# Mutating a nanobody against a DUF669 protein

The target is the DUF669 domain-containing protein from Parcubacteria group bacterium ADurb.Bin216.

Target sequence: MSFLNQNFDDVFEPKSVKEGEYQLRVLDAQTKTSAKTGGEYISAKLEIIGEPEAKDINHVMMLPTQNDDLKKKNSRLSAIANFLKACGLDPASTGNIQELIGCTCWAILIEETDPEYGMQNRIRKFVVGR

Starting nanobody, numbered sequentially along the chain: QVQLQESGGGLVQPGGSLRLSCSASGSIFMIIETGWYRQALGKQRELVANIDLDDSTIYIDSVKGRFTISRDNAKNMVYLQMNSLKPEDTAVYFCNAEIILGRGSFGEGNYWGQGTQVTVSS

Co-folded model of the target and the binder:
């Protein structure tokens, strides 16, 4: 009997999934400020629907900074807009980033090797309905 | 925990070159921003170069065209190639990074290396 009155025999190690298209649910989303530069970024945590043994996914997107040229600013805004649209939100009328929490979206996932953390998934792109 | 280790500092003649390296180890999911600060004797620490996760770079004016920041995400390494070194580049150089922690963590942190001395003697 464990000191927590729990059975540890069925504990599994979370794993990555093979590259492909998956449905995700947003578990958390925040705007954060870099202590290094003062730049803002969106930090989101997503789960893979239908994959209970899969690791959650962190996704980070930089907001535009005053140092960005027009092309970089557009690229960063476009990435954020695509995430919102994939979650069924209108970028023009979304009031705050927390509106993403609980939304579902489709995305193309890849696997990456981390020297310390092992295999993990990263979002390559969101699937936006057109 | 996350640790940053610098290497590559040393003594060099004016006009010479050095390559600084910073190795990040520990529970790391993603390095959001990373780069180099320097502190000369009797002066405040100043940003030298920064690179973000989109490969956007920032340099202070005094090093533009001479210094190049780069990174290798697979190895969690960041580099500062310093060419055409001048006596005024003499300083302790610090690696700094904003990092999202991996496995078992839900936060980010800002981390500093211990510093490496660069001395450019005339």
């Amino acid at each position: 009997m464990s000191f927590l009155n729990q059975n540890f025999d069925d504990v599994f190690e979370p794993k990555s999934v093979k590259e492909g298209e998956y449905q995700l649910r947003v578990l958390d989303a925040q705007t954060k400020t870099s202590a290094k530069t003062g730049g803002e970024y969106i930090s989101a945590k997503l789960e893979i629907i239908g994959e209970p043994e899969a690791k959650d996914i962190n996704h980070v997107m930089m907001l535009p900074t005053q140092n960005d040229d027009l092309k970089k600013k557009n690229s960063r805004l476009s990435a954020i807009a695509n995430f919102l649209k994939a979650c069924g939100l209108d970028p023009a009328s979304t009031g705050n980033i927390q509106e993403l929490i609980g939304c579902t979206c489709w995305a193309i996932l890849i696997e990456e090797t981390d020297p310390e953390y092992g295999m993990q998934n990263r979002i390559r792109k969101f699937v936006v309905g057109r | 925990q996350v640790q940053l280790q610098e290497s590559g500092g040393g003594l060099v003649q004016p006009g010479g070159s050095l390559r600084l390296s910073c190795s990040a180890s520990g529970s790391i999911f993603m390095i959001i921003e990373t780069g180099w600060y320097r502190q000369a004797l009797g002066k405040q620490r100043e940003l030298v170069a920064n690179i973000d996760l989109d490969d956007s770079t920032i340099y202070i004016d005094s090093v533009k065209g001479r210094f190049t920041i780069s990174r290798d995400n697979a190895k969690n390494m960041v580099y500062l190639q310093m060419n055409s070194l001048k006596p005024e580049d003499t300083a302790v150089y610090f690696c700094n990074a904003e990092i999202i922690l991996g496995r078992g963590s839900f936060g980010e942190g800002n981390y500093w290396g211990q510093g490496t001395q660069v001395t450019v003697s005339s």

Every structure and binding outcome here is a computed prediction, not a measurement.

## CDR3 and neighboring CDR1

What happens with N110→D, where the binder's asparagine rests against target A35? The mutant is predicted to bind better and becomes the reference, the design that mutations are added to and compared with. D110 forms a salt bridge with target K36, so charge pairing probably explains the gain.

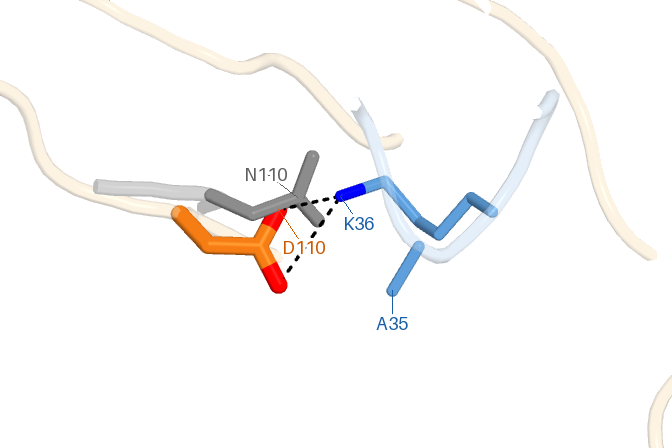
N110→D beside target A35 and K36, with the old side chain gray, the new one orange and target residues blue. Here and below, any dashes link polar atoms that lie close in one sampled model; some don't hold up in repeat predictions, and the text doesn't count them.

How does R103→G fare, removing an arginine that only grazes target Y117? Predicted binding is better, and the mutation stays. The G103 backbone hydrogen-bonds to target Q120, and the backbone of binder F29 to target R122. Shedding a long side chain may let the loop settle closer.

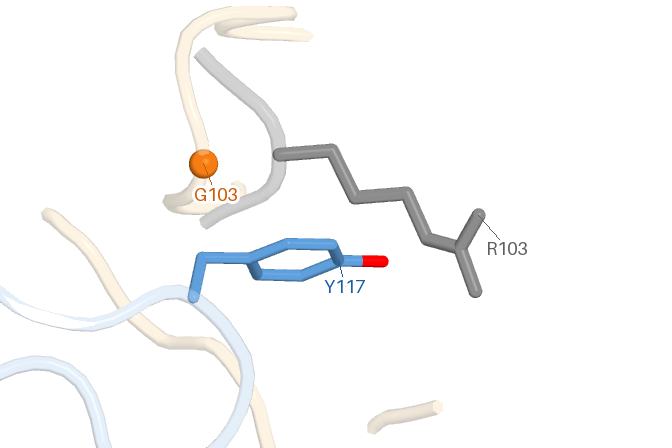
R103→G near target Y117.

Binder E108 lies against target K32, forms a salt bridge with it and hydrogen-bonds to target Y41; what does E108→D do? The mutant is predicted to bind worse, so glutamate remains. Aspartate keeps the polar bonds but loses the packing against K32, suggesting that length matters alongside charge.

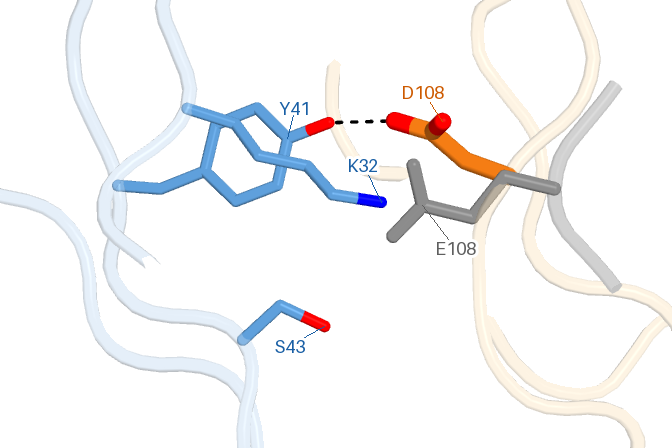
E108→D with target K32, Y41 and S43.

What about S27→T + G103→K, where S27 hydrogen-bonds to target D114 and touches E116 and Y117, and the G103 backbone bonds to target Q120? This pair is predicted to bind worse and is dropped. Both new residues lean on target Y117, but the bonds to D114 and Q120 disappear. Either mutation could be responsible.

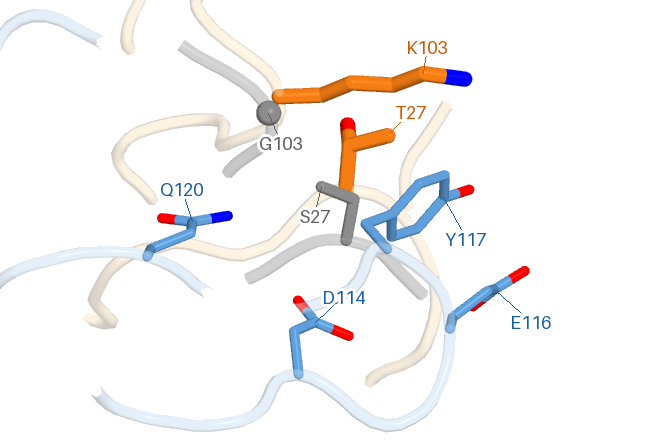
S27→T + G103→K among target D114, E116, Y117 and Q120.

Binder I100 sits loosely by target N58 and V60; what follows from I100→S? Better predicted binding makes this the reference. Serine is just as loosely engaged, but the backbones of binder L101 and S105 now hydrogen-bond to target N58. The benefit seems indirect, through an adjustment of this particular loop.

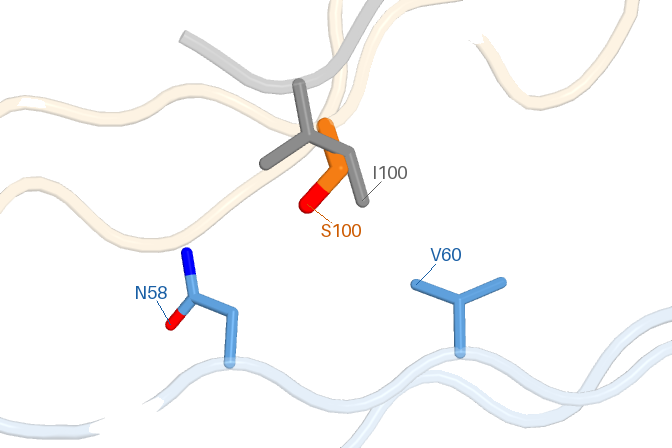
I100→S near target N58 and V60.

## Around the target's basic residues and Q120

What comes of D54→M + E108→D? Binder D54 packs and pairs charges with target R76, and its backbone bonds to target K72; binder E108 bridges to target K32, touches Y41 and hydrogen-bonds to S43. The mutant is predicted to bind far worse, and the reference stands. The binder shifts: M54 touches target M62 and R76 without a salt bridge, and D108 keeps only its bridge. Losing the charge at 54 plausibly adds to the earlier cost of E108→D, though D54→M is not tried alone.

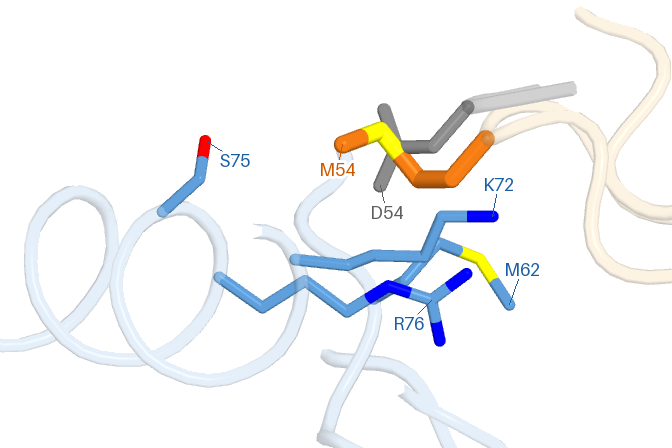
D54→M with target M62, K72, S75 and R76.

How does E33→D + D110→Y compare, given that E33 hydrogen-bonds to target S34 and T37, and D110 pairs with target K36? Predicted binding is worse, and neither mutation is kept. D33 holds S34 but loses T37. Both new residues touch K36, which loses its salt bridges to binder positions 110 and 98. Shorter reach, lost charge or both may be at fault.

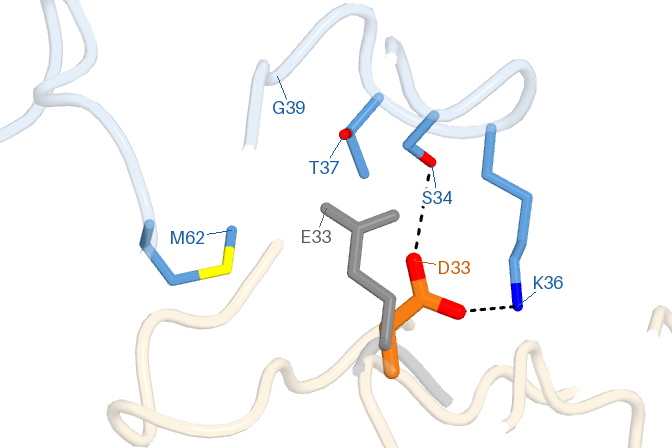
E33→D with target S34, K36, T37, G39 and M62.

Does G102→A matter, at a glycine that just brushes target Q120? Predicted binding is about the same, so the reference keeps glycine. Alanine only skims target D114, Y117 and Q120, and its methyl group apparently adds little.

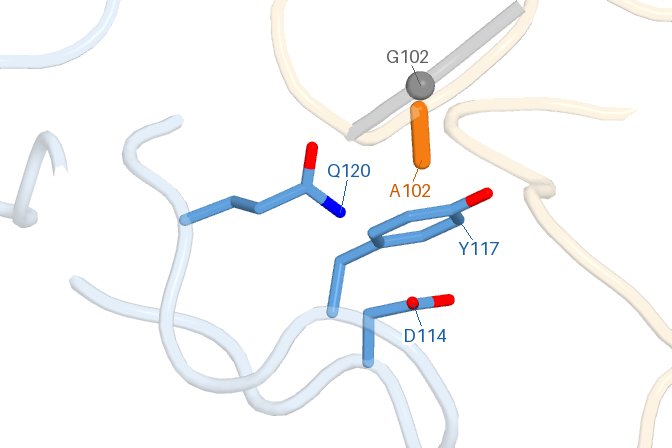
G102→A near target D114, Y117 and Q120.

What does E33→S do to a side chain that hydrogen-bonds to target S34 and T37? The mutant is predicted to bind worse and is set aside. Serine loses those bonds and scarcely reaches T37, while binder D54 and S56 loosen their hold on target R76. Together with the mutant carrying E33→D, this suggests that the site needs glutamate's reach.

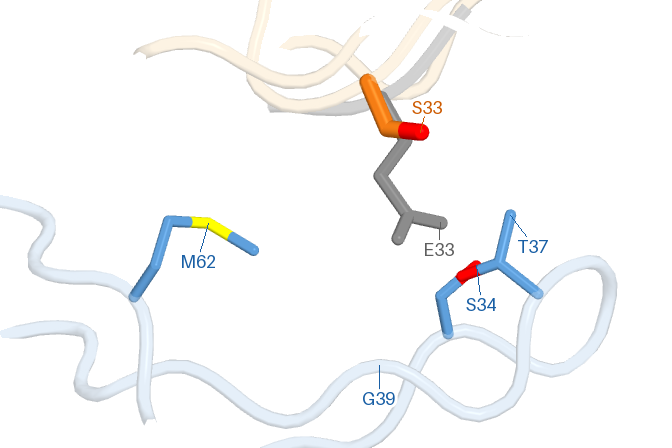
E33→S with target S34, T37, G39 and M62.

## Along the target's strands

What is the effect of E98→L + S105→L, where E98 pairs with target K36 and hydrogen-bonds to Y41, and the S105 backbone bonds to target N58? The pair is predicted to bind better, and both enter the reference. L98 nestles against target S34 and Y41, while L105 preserves the backbone bond. Nonpolar packing may outweigh the lost polar contacts, but neither leucine can be credited alone.

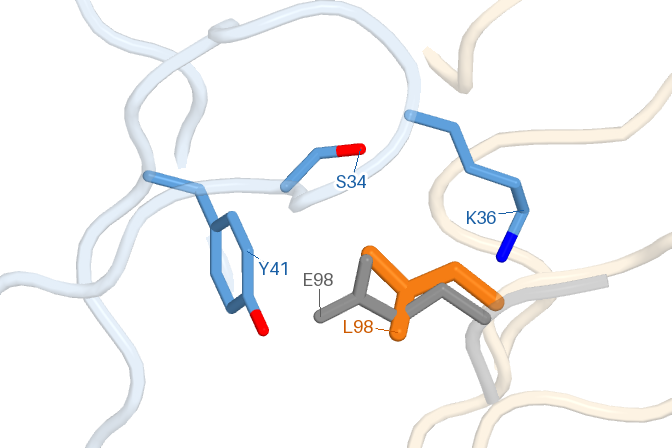
E98→L with target S34, K36 and Y41.

Binder E108 still bridges to target K32, touches Y41 and bonds to S43; how does E108→R fare? Predicted binding is far worse, and E108 stays. Arginine packs against K32 and Y41 and hydrogen-bonds to the tyrosine, but it puts positive charge beside the lysine. Repulsion in place of attraction is the likely cause.

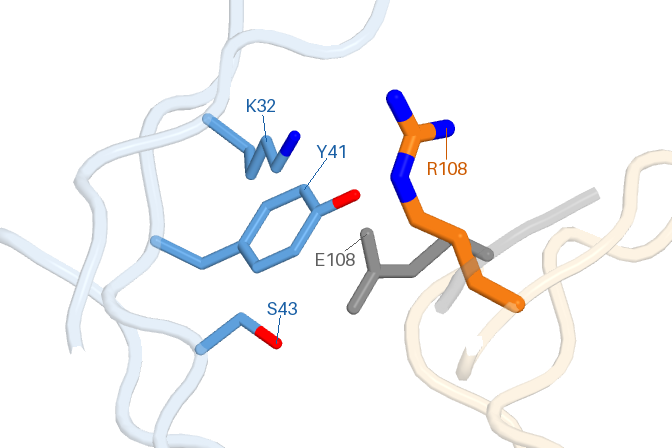
E108→R with target K32, Y41 and S43.

What changes with F29→Y, where the ring lies against target N58 and R122 and the backbone bonds to R122? Predicted binding hardly moves, leaving the reference as it is. Tyrosine adds contact with target I57 and a hydrogen bond to the N58 backbone. The cost of taking its hydroxyl out of water may cancel these gains.

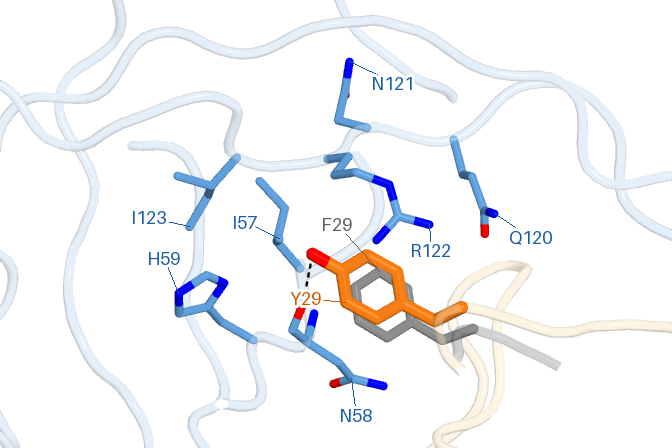
F29→Y among target I57, N58, Q120, N121 and R122.

And F29→Y + S100→I, starting from that same ring and a serine only lightly touching target N58 and V60? This mutant is predicted to bind better and becomes the reference. I100 packs against N58, while Y29 hydrogen-bonds to the backbones of target N58 and N121 and adds contact with Q120. Since F29→Y alone makes little difference, isoleucine appears to help here. Serine was favored earlier, so the preference at 100 probably depends on its surroundings, now including binder Y29, L98 and L105.

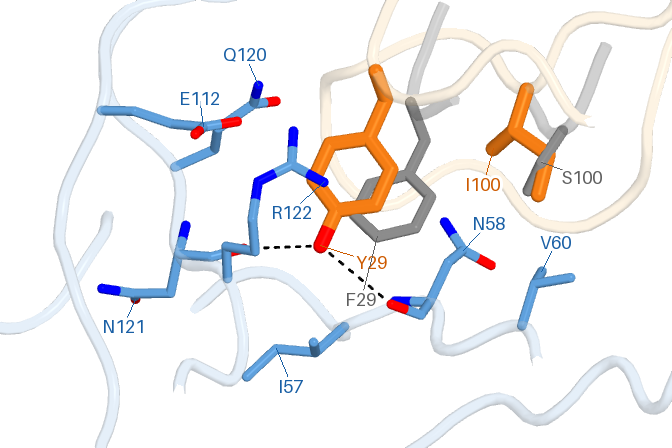
F29→Y + S100→I among target N58, V60, Q120, N121 and R122.

Binder F106 spreads across target D28, S43, A44 and K45; what does F106→Q bring? The mutant is predicted to bind worse, so phenylalanine stays. Glutamine leaves that patch and merely grazes target N58, and binder L105 loses its backbone bond. A flexible polar chain probably cannot replace the ring's broad surface.

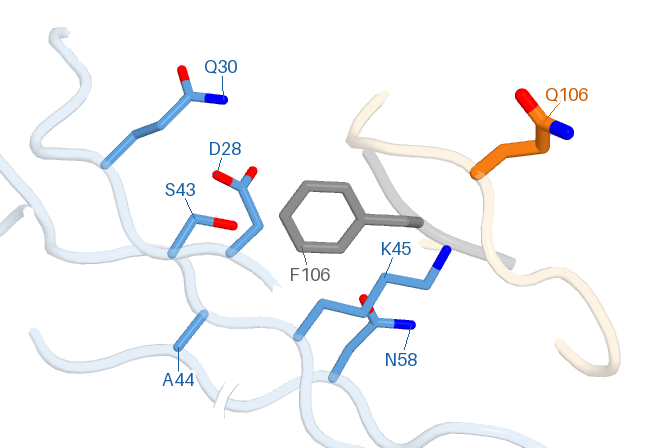
F106→Q with target D28, S43, A44, K45 and N58.

What happens with G104→D, at a glycine in faint contact with target K45, K55, D56 and N58? Predicted binding is worse, and glycine is retained. Aspartate finds no lasting partner, while binder F106 slips from target D28 and S43. Direct contacts explain little; the loop may need glycine's flexibility to place the ring.

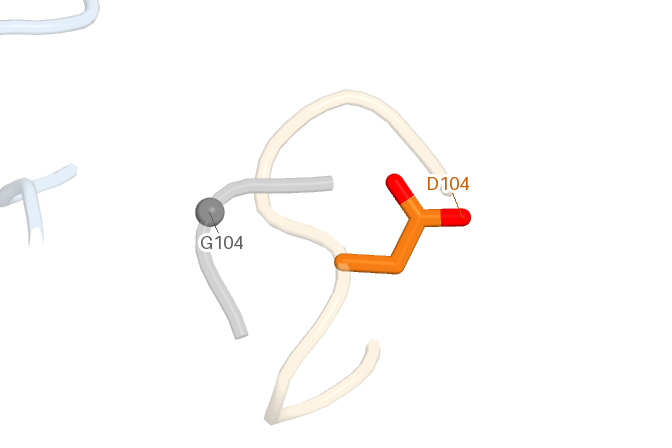
G104→D with the old binder laid onto the new pose and no target residue close enough to draw.

## What the target wants from a binder

The best design carries F29→Y + E98→L + R103→G + S105→L + N110→D and is predicted to bind far better than the start, with a confidently modeled interface.

Its sequence: QVQLQESGGGLVQPGGSLRLSCSASGSIYMIIETGWYRQALGKQRELVANIDLDDSTIYIDSVKGRFTISRDNAKNMVYLQMNSLKPEDTAVYFCNALIILGGGLFGEGDYWGQGTQVTVSS

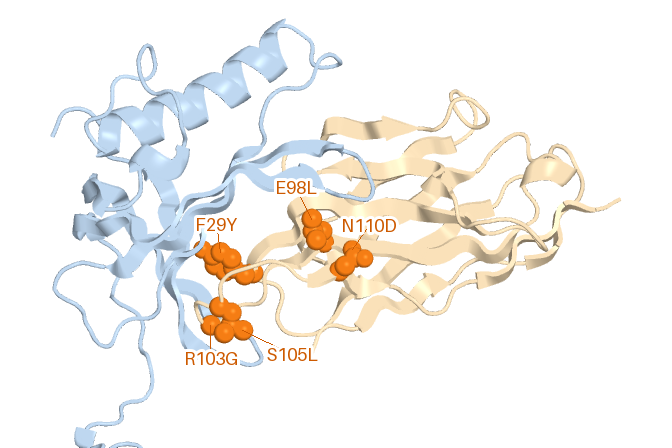
The whole final complex, with the target pale blue, the binder pale orange and side chains that differ from the start as orange spheres.

The predictions favor acidic binder residues facing the target's positive charges: E108 at K32, D110 at K36, and probably D52 and D54 at R76. Glutamate's length suits binder positions 108 and 33, the latter reaching target S34 and T37.

Along the strands, they favor aromatic and nonpolar binder side chains: F106 over target S43 to K45, L98 on target Y41, and Y29 together with I100 around target N58. Glycine suits binder positions 103 and 104, and binder S27 supplies a hydrogen bond to target D114.

They argue against a positive charge beside target K32, shortening the binder's E33 or E108, trading its F106 ring for a polar chain, and placing charged side chains at 103 or 104.